# Minibinder design against an archaeal DUF1959 protein

The target was a DUF1959 family protein from an Archaeoglobi archaeon, and the sequence used may represent a single domain of it.

Target sequence: MKRRILMSYRYQEDVVKPIAKFLGISPEELTEILIRRLDMAGLEALHPRMMQANRECLEKRIELELNLCTLSDFLSLLSSEEKEKIREEIGRMIDEGRSYKEIIEEGKKMILKILRGERR

Starting binder, 75 residues: SNEAKQQQGLRNVFEVVAIAEAGKRQEAIRLVKRTIQYLQDLYDEVKAAGPGNDELLTYIAMFKIIAELILEHLQ

Predicted starting complex, target first:
Amino acid sequence: MKRRILMSYRYQEDVVKPIAKFLGISPEELTEILIRRLDMAGLEALHPRMMQANRECLEKRIELELNLCTLSDFLSLLSSEEKEKIREEIGRMIDEGRSYKEIIEEGKKMILKILRGERR
Amino acid sequence: SNEAKQQQGLRNVFEVVAIAEAGKRQEAIRLVKRTIQYLQDLYDEVKAAGPGNDELLTYIAMFKIIAELILEHLQ
């Protein structure tokens, strides 16, 4: 939804392009900043007690996308220890403020290395 | 209506740009700060009204982020 709204021709022409011109950046750069900050706003917009629930939802969304990207249930191909290590690294990347896209790319690398036998 | 309030937020963002391009940097800074607060308050109000407003919330959040980027640029 957020990406589809941002990539619409009318929104790009009427909002993104004029603002990007004013800011001195490309429309593509502004679009990427907006996507990244909207993802971060979802993590930080809630009351502290609700932040834990929102984080768990984000973690589950990341795990689901990693399953889809590998075209297999990576949880069934990994040991309990391997799954927990990946979850810990995802949590660390969230704490470091890395973008959703970066976390997915690093998560894919970690899973593929484990599946190839390169690391535990 | 909440749609009308969201449209006012967008108009304020473009007004800030126009004021800044006219060389009135401090006036643009004051308006954009008010616009950020307005959009935050609107976001909170729409969120509290319950589910079913995800698209509207997305627009409000995008305009607030745009306003924040403009403020960073002006400062």

The site was almost entirely helical and mostly hydrophobic. It included target residues I5, L6 and Y11, a stretch running through V15, P18, I19, F22 and L23, and a group formed by I33, L34, R37 and L38. The starting binder met it with helices 1 and 3.

All structures and binding outcomes described here were computed, not measured. Each mutant carried one change to the binder and was compared with the baseline, meaning the best design up to that point.

## 1. V17P

V17P gave a large predicted loss in binding. In the baseline, V17 on binder helix 1 rested against target F22, whereas the mutant could not be placed on the target with confidence. Proline lacks the backbone NH needed for helical hydrogen bonding, so it probably distorted the helix. The change was dropped.

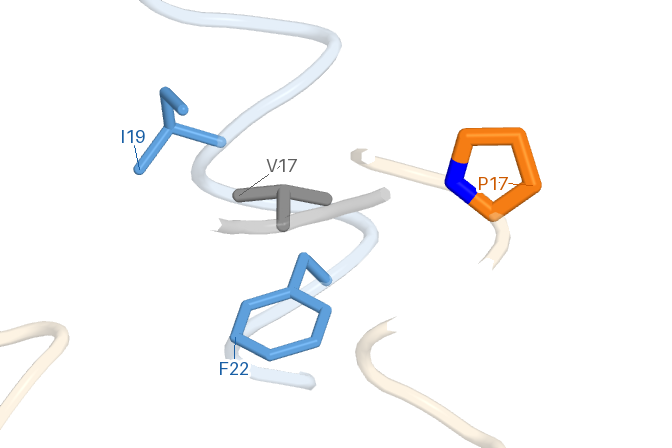
V17P overlaid on the baseline pose near target I19 and F22, with the old side chain in gray, the new one in orange and target residues in blue. Here and below, any dashes link polar atoms that lie close in one sampled model; the text counts only contacts that most of the models share.

## 2. M62I

With M62I, predicted binding was essentially unchanged. M62 on binder helix 3 lay against target I5, L6, Y11 and L38. The shorter, branched isoleucine no longer reached I5 but kept the rest, suggesting that either hydrophobic side chain could serve this patch. The baseline retained methionine.

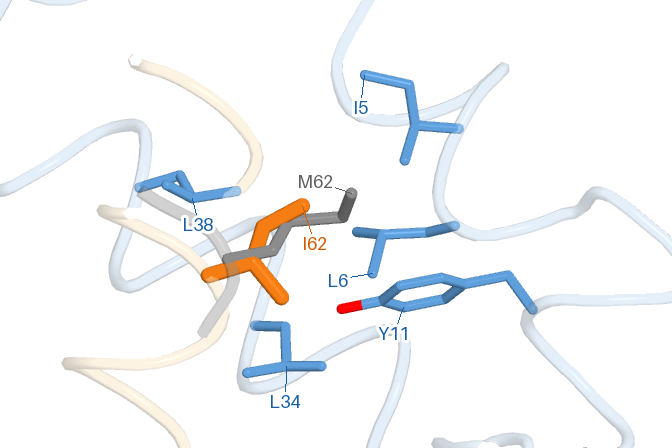
M62I with target I5, L6, Y11, L34 and L38.

## 3. L69H

L69H was predicted to diminish binding and was not kept. L69 on binder helix 3 had packed against target I33 and R37, but no reliable pose emerged for the histidine mutant. A rigid, polar ring may have been a poor partner for the nonpolar side chain of I33, and any positive charge on it would have been unwelcome beside R37.

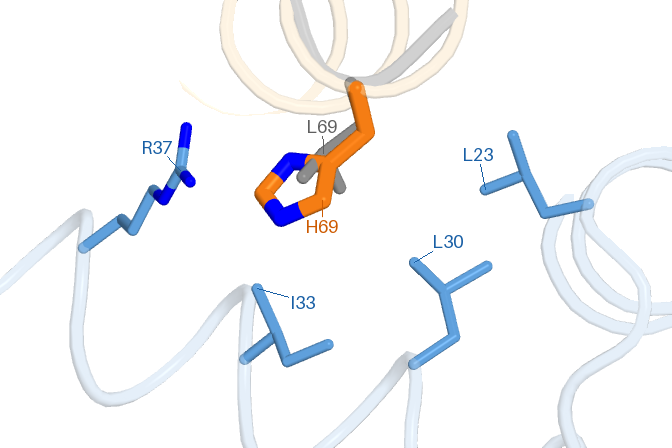
L69H superimposed on the baseline pose, with target L23, L30, I33 and R37.

## 4. A20V

The A20V mutant scored below the baseline and was set aside. A20 on binder helix 1 sat against the ring of target F22, and with valine the docking became uncertain. Valine is bulkier and less suited to helices than alanine, so it may have crowded F22 or unsettled the binder's own packing.

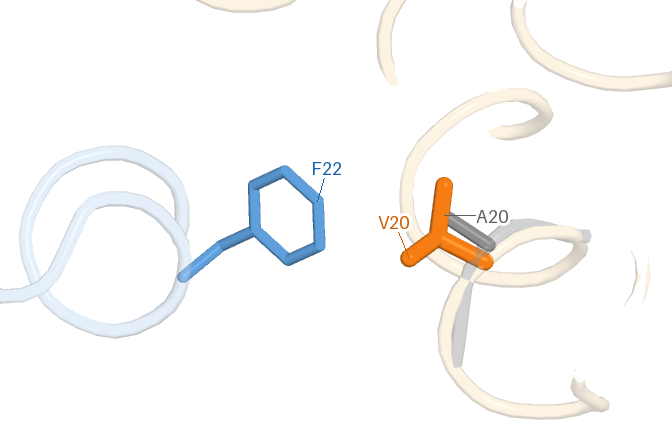
A20V overlaid on the baseline pose beside target F22.

## 5. F63E

F63E produced a large predicted gain and became the new baseline. F63 on binder helix 3 had leaned on target Y11, while the glutamate made no persistent contact with the target. Nearby, binder E55 picked up target I5 and binder M62 lost it.

These contacts did not readily explain the gain. The phenylalanine may have hindered the seating of helix 3, or glutamate may have suited a partly exposed position better. This mutant could not distinguish the effect of removing the ring from that of adding a charge.

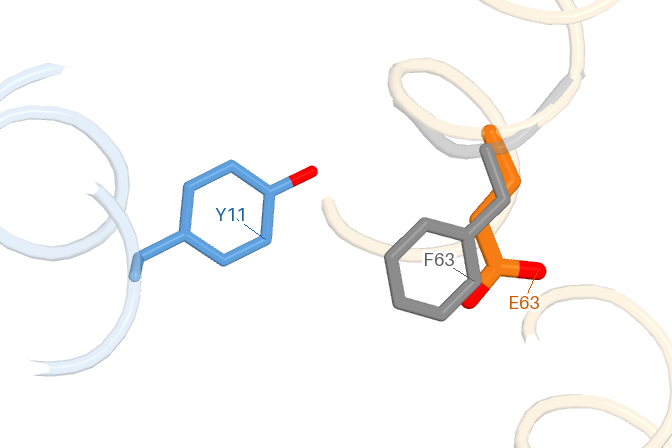
F63E next to target Y11.

## 6. K47L

K47L left predicted binding about where it was. K47 on binder helix 2 had no lasting contact with the target, and leucine added one with target M50. That hydrophobic contact lay outside the main site and apparently contributed little, so lysine stayed.

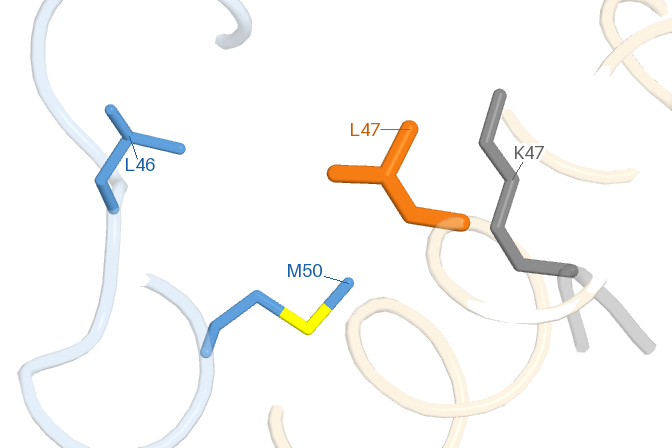
K47L with target L46 and M50.

## 7. M62I

M62I, now made in a binder carrying E63, improved predicted binding and was carried forward. Methionine and isoleucine both packed against target L6, Y11 and L38, and elsewhere binder E55 lost its contact with target I5. The contacts alone did not account for the improvement.

The same change had been neutral alongside F63, so its value appeared to depend on the neighboring residue. One possibility is that the less flexible isoleucine fitted better once the adjacent ring was gone. The baseline now held both F63E and M62I.

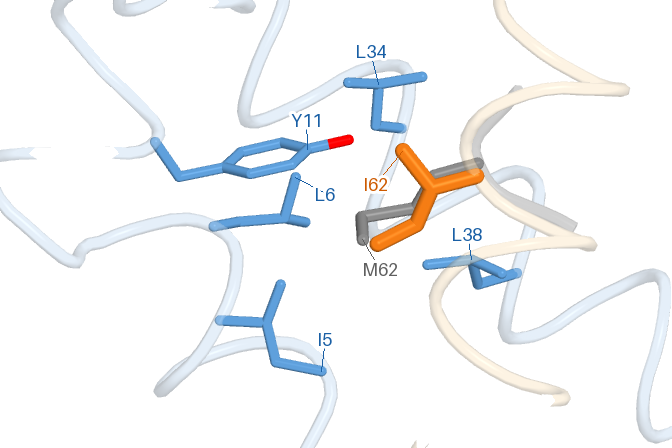
M62I among target I5, L6, Y11, L34 and L38.

## 8. V17P

V17P, repeated on the updated baseline, was computed to be strongly unfavorable and was discarded. Valine had still been touching target F22, and the proline mutant again lacked a dependable pose. The changes on binder helix 3 did not compensate for what was probably a backbone defect in helix 1.

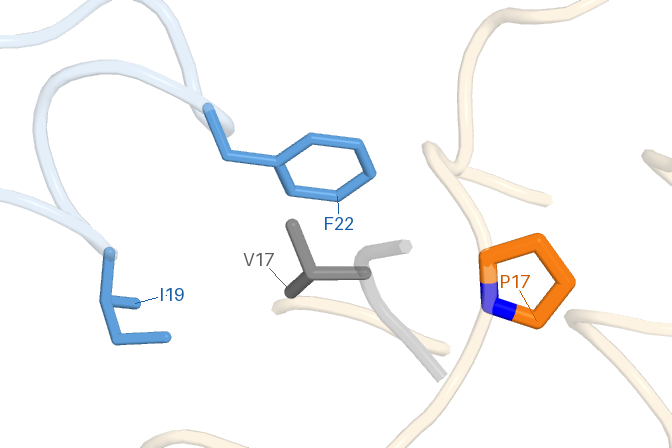
V17P superimposed on the baseline pose near target I19 and F22.

## 9. E55A

E55A scored level with the baseline and was not adopted. E55 on binder helix 3 touched M1, in a loop at the start of the target chain, and alanine preserved that contact. Neither the length nor the charge of glutamate seemed to be needed at this edge of the site.

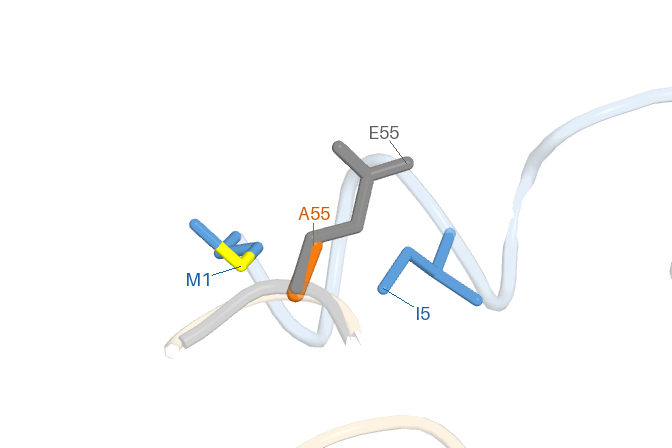
E55A with target M1 and I5.

## 10. Y59M

For Y59M, predicted binding was little changed. Y59 on binder helix 3 packed against target I5 and Y11, whereas methionine only grazed I5. Binder D54 also came into contact with target M1. Either the aromatic packing mattered little or small adjustments made up for it, and the baseline kept tyrosine.

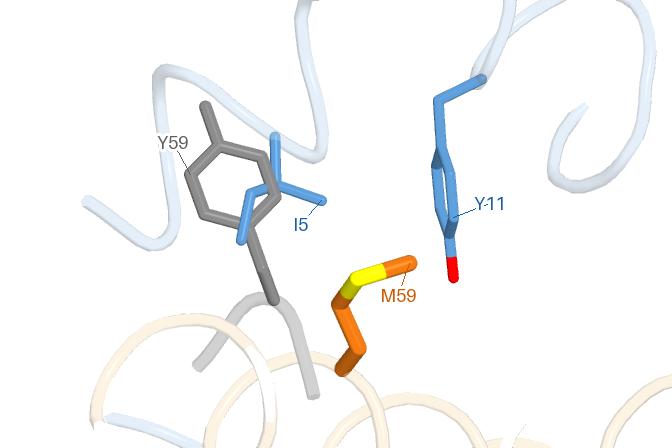
Y59M beside target I5 and Y11.

## 11. Q26E

Q26E brought neither a predicted gain nor a loss, and was not retained. The position lay on binder helix 2, where neither glutamine nor glutamate engaged the target consistently. A negative charge this far from the interface presumably had little to act on.

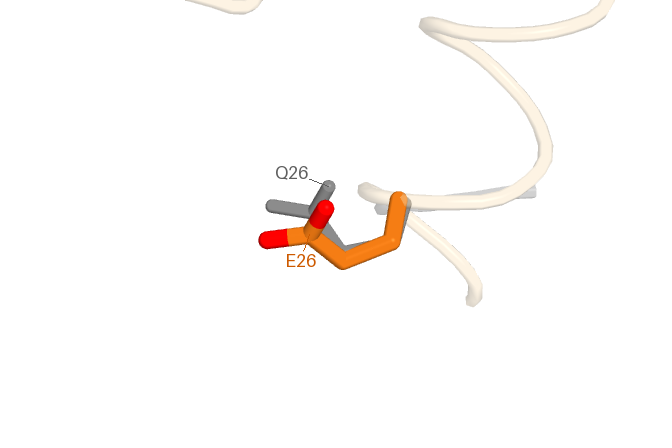
Q26E, with no target residue near enough to be drawn.

## 12. V17T

V17T was computed to be roughly neutral. Threonine has nearly the shape of valine, with a hydroxyl in place of a methyl group, and it maintained the packing of binder helix 1 against target F22. The position thus appeared to tolerate some polarity when the helical backbone was preserved. Valine remained in the baseline.

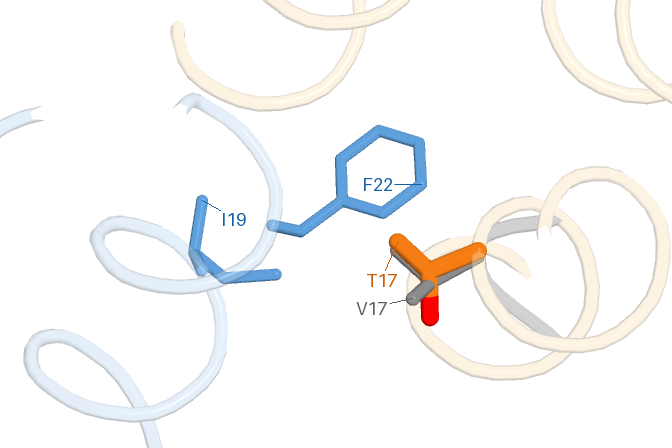
V17T near target I19 and F22, with the baseline binder overlaid on the mutant's pose.

## 13. E21K

E21K made no appreciable difference to predicted binding and was left out. Both glutamate and lysine at this site on binder helix 1 lay against target F22. Since reversing the charge was tolerated, the contact probably came from the nonpolar stem that the two side chains share.

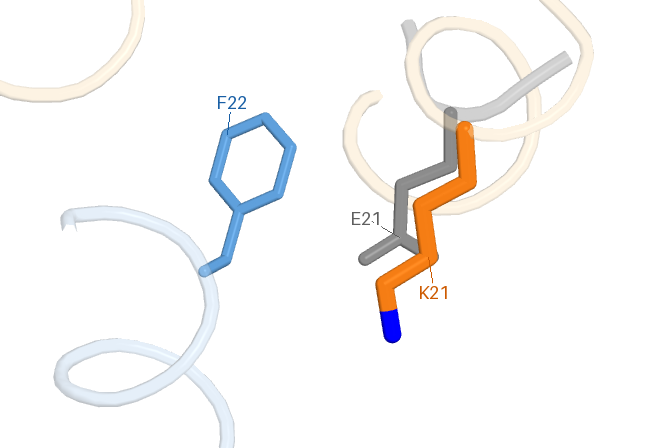
E21K alongside target F22.

## 14. E55Y

The E55Y mutant scored about the same as the baseline. Tyrosine kept the contact that binder E55 had made with target M1 and extended to target I5. In addition, binder D54 reached M1 and binder I62 reached I5. Together with E55A, this suggested that the edge of the site was indifferent to side-chain size, and glutamate was kept.

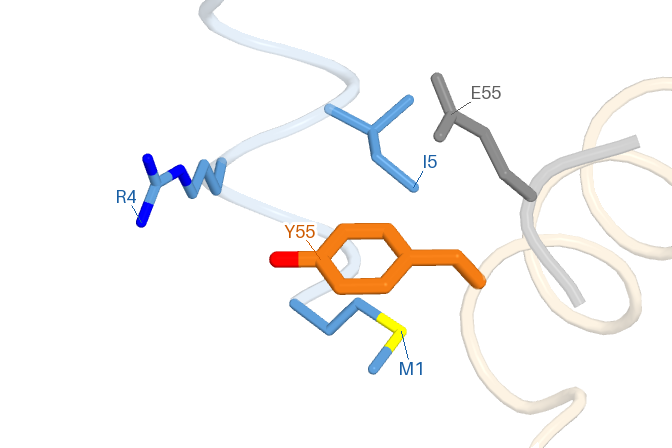
E55Y with target M1, R4 and I5.

## 15. L69M

After L69M, predicted binding was effectively unchanged. In this baseline, L69 on binder helix 3 touched only target I33, while the longer methionine also reached L23, L30 and R37. Set beside the earlier histidine mutant, this suggested that a nonpolar, non-aromatic side chain suited the position but that extra reach added little. Leucine stayed in place.

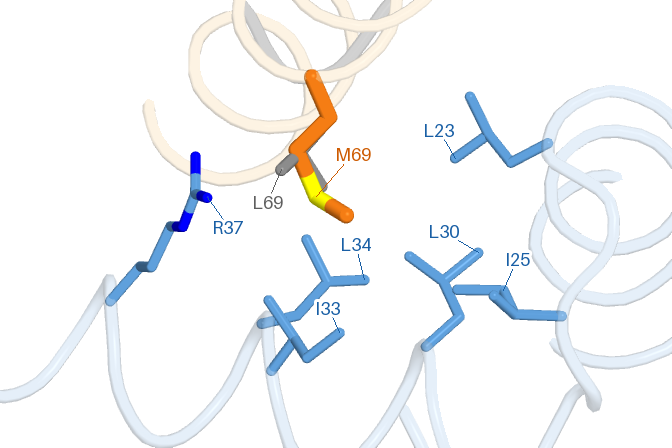
L69M among target L23, I25, L30, I33, L34 and R37.

## 16. V17L

V17L was predicted neither to boost nor to diminish binding. Leucine on binder helix 1 retained valine's contact with target F22 and added target I19, while binder I70 lost touch with F22. The larger side chain may simply have redistributed the packing around that ring. The change was not taken up.

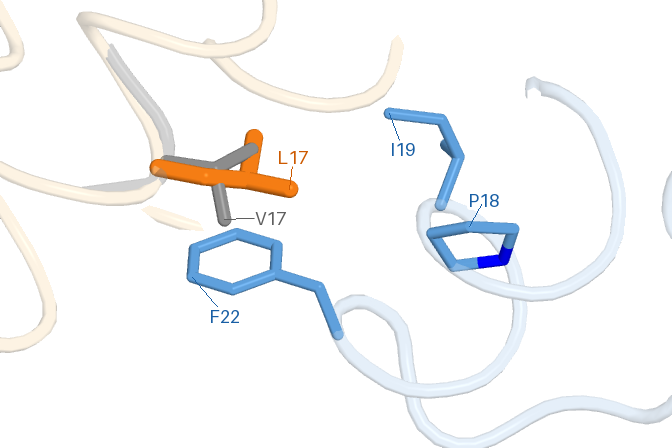
V17L with target P18, I19 and F22, showing the baseline binder superimposed on the mutant's pose.

## 17. I65W

I65W reduced predicted binding and was rejected. I65 on binder helix 3 packed against target L34, R37 and L38, and tryptophan kept these partners while adding target A41. Target R37 exchanged its salt bridge with binder E72 for one with binder E68. Binder H73 gained a hydrogen bond to the backbone of target F22, and binder E55 lost target M1.

Contacts shifted at both ends of helix 3, suggesting that the bulky indole had nudged the helix into a less favorable position despite the new interactions.

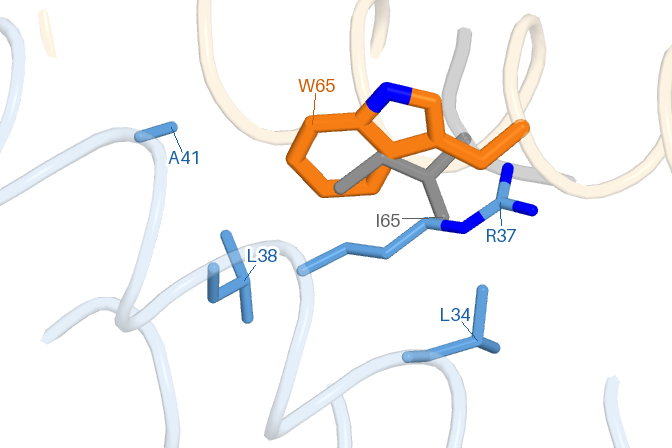
I65W with target L34, R37, L38 and A41.

## Resulting design

The best design combined F63E and M62I. It scored far above the starting binder, and its interface was predicted with confidence.

Final sequence: SNEAKQQQGLRNVFEVVAIAEAGKRQEAIRLVKRTIQYLQDLYDEVKAAGPGNDELLTYIAIEKIIAELILEHLQ

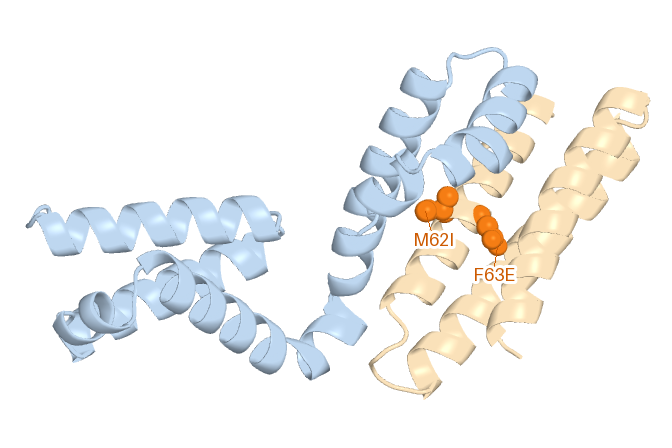
The whole final complex, with the target in pale blue, the binder in pale orange and the side chains changed by M62I and F63E as orange spheres.

## What the predictions favored against this target

The predictions favored a largely hydrophobic face built from two helices. On binder helix 3, I62 covered target L6, Y11 and L38, I65 met L34, R37 and L38, I66 lay on I19 and L34, and L69 touched I33. Binder E72 paired with target R37. On helix 1, L10 and F14 covered target V15, P18 and I19, while binder V17, A20 and E21 joined I70 and H73 in surrounding target F22. Binder L10, F14, I66, I70, E72 and H73 were never varied, so their roles rested on modelled contacts alone.

The clearest preference was for glutamate over phenylalanine at binder position 63, and with that in place, isoleucine over methionine at 62. The models also favored small alanine at 20, medium-sized isoleucine at 65, and leucine or methionine at 69. Position 17 accepted valine, threonine or leucine, and positions 21, 26, 47, 55 and 59 tolerated the changes tried.

The predictions argued against proline at binder position 17, extra bulk at 20 or 65, and histidine at 69. Added contacts alone were a poor guide, since neither change that improved predicted binding gave the altered residue a new partner on the target.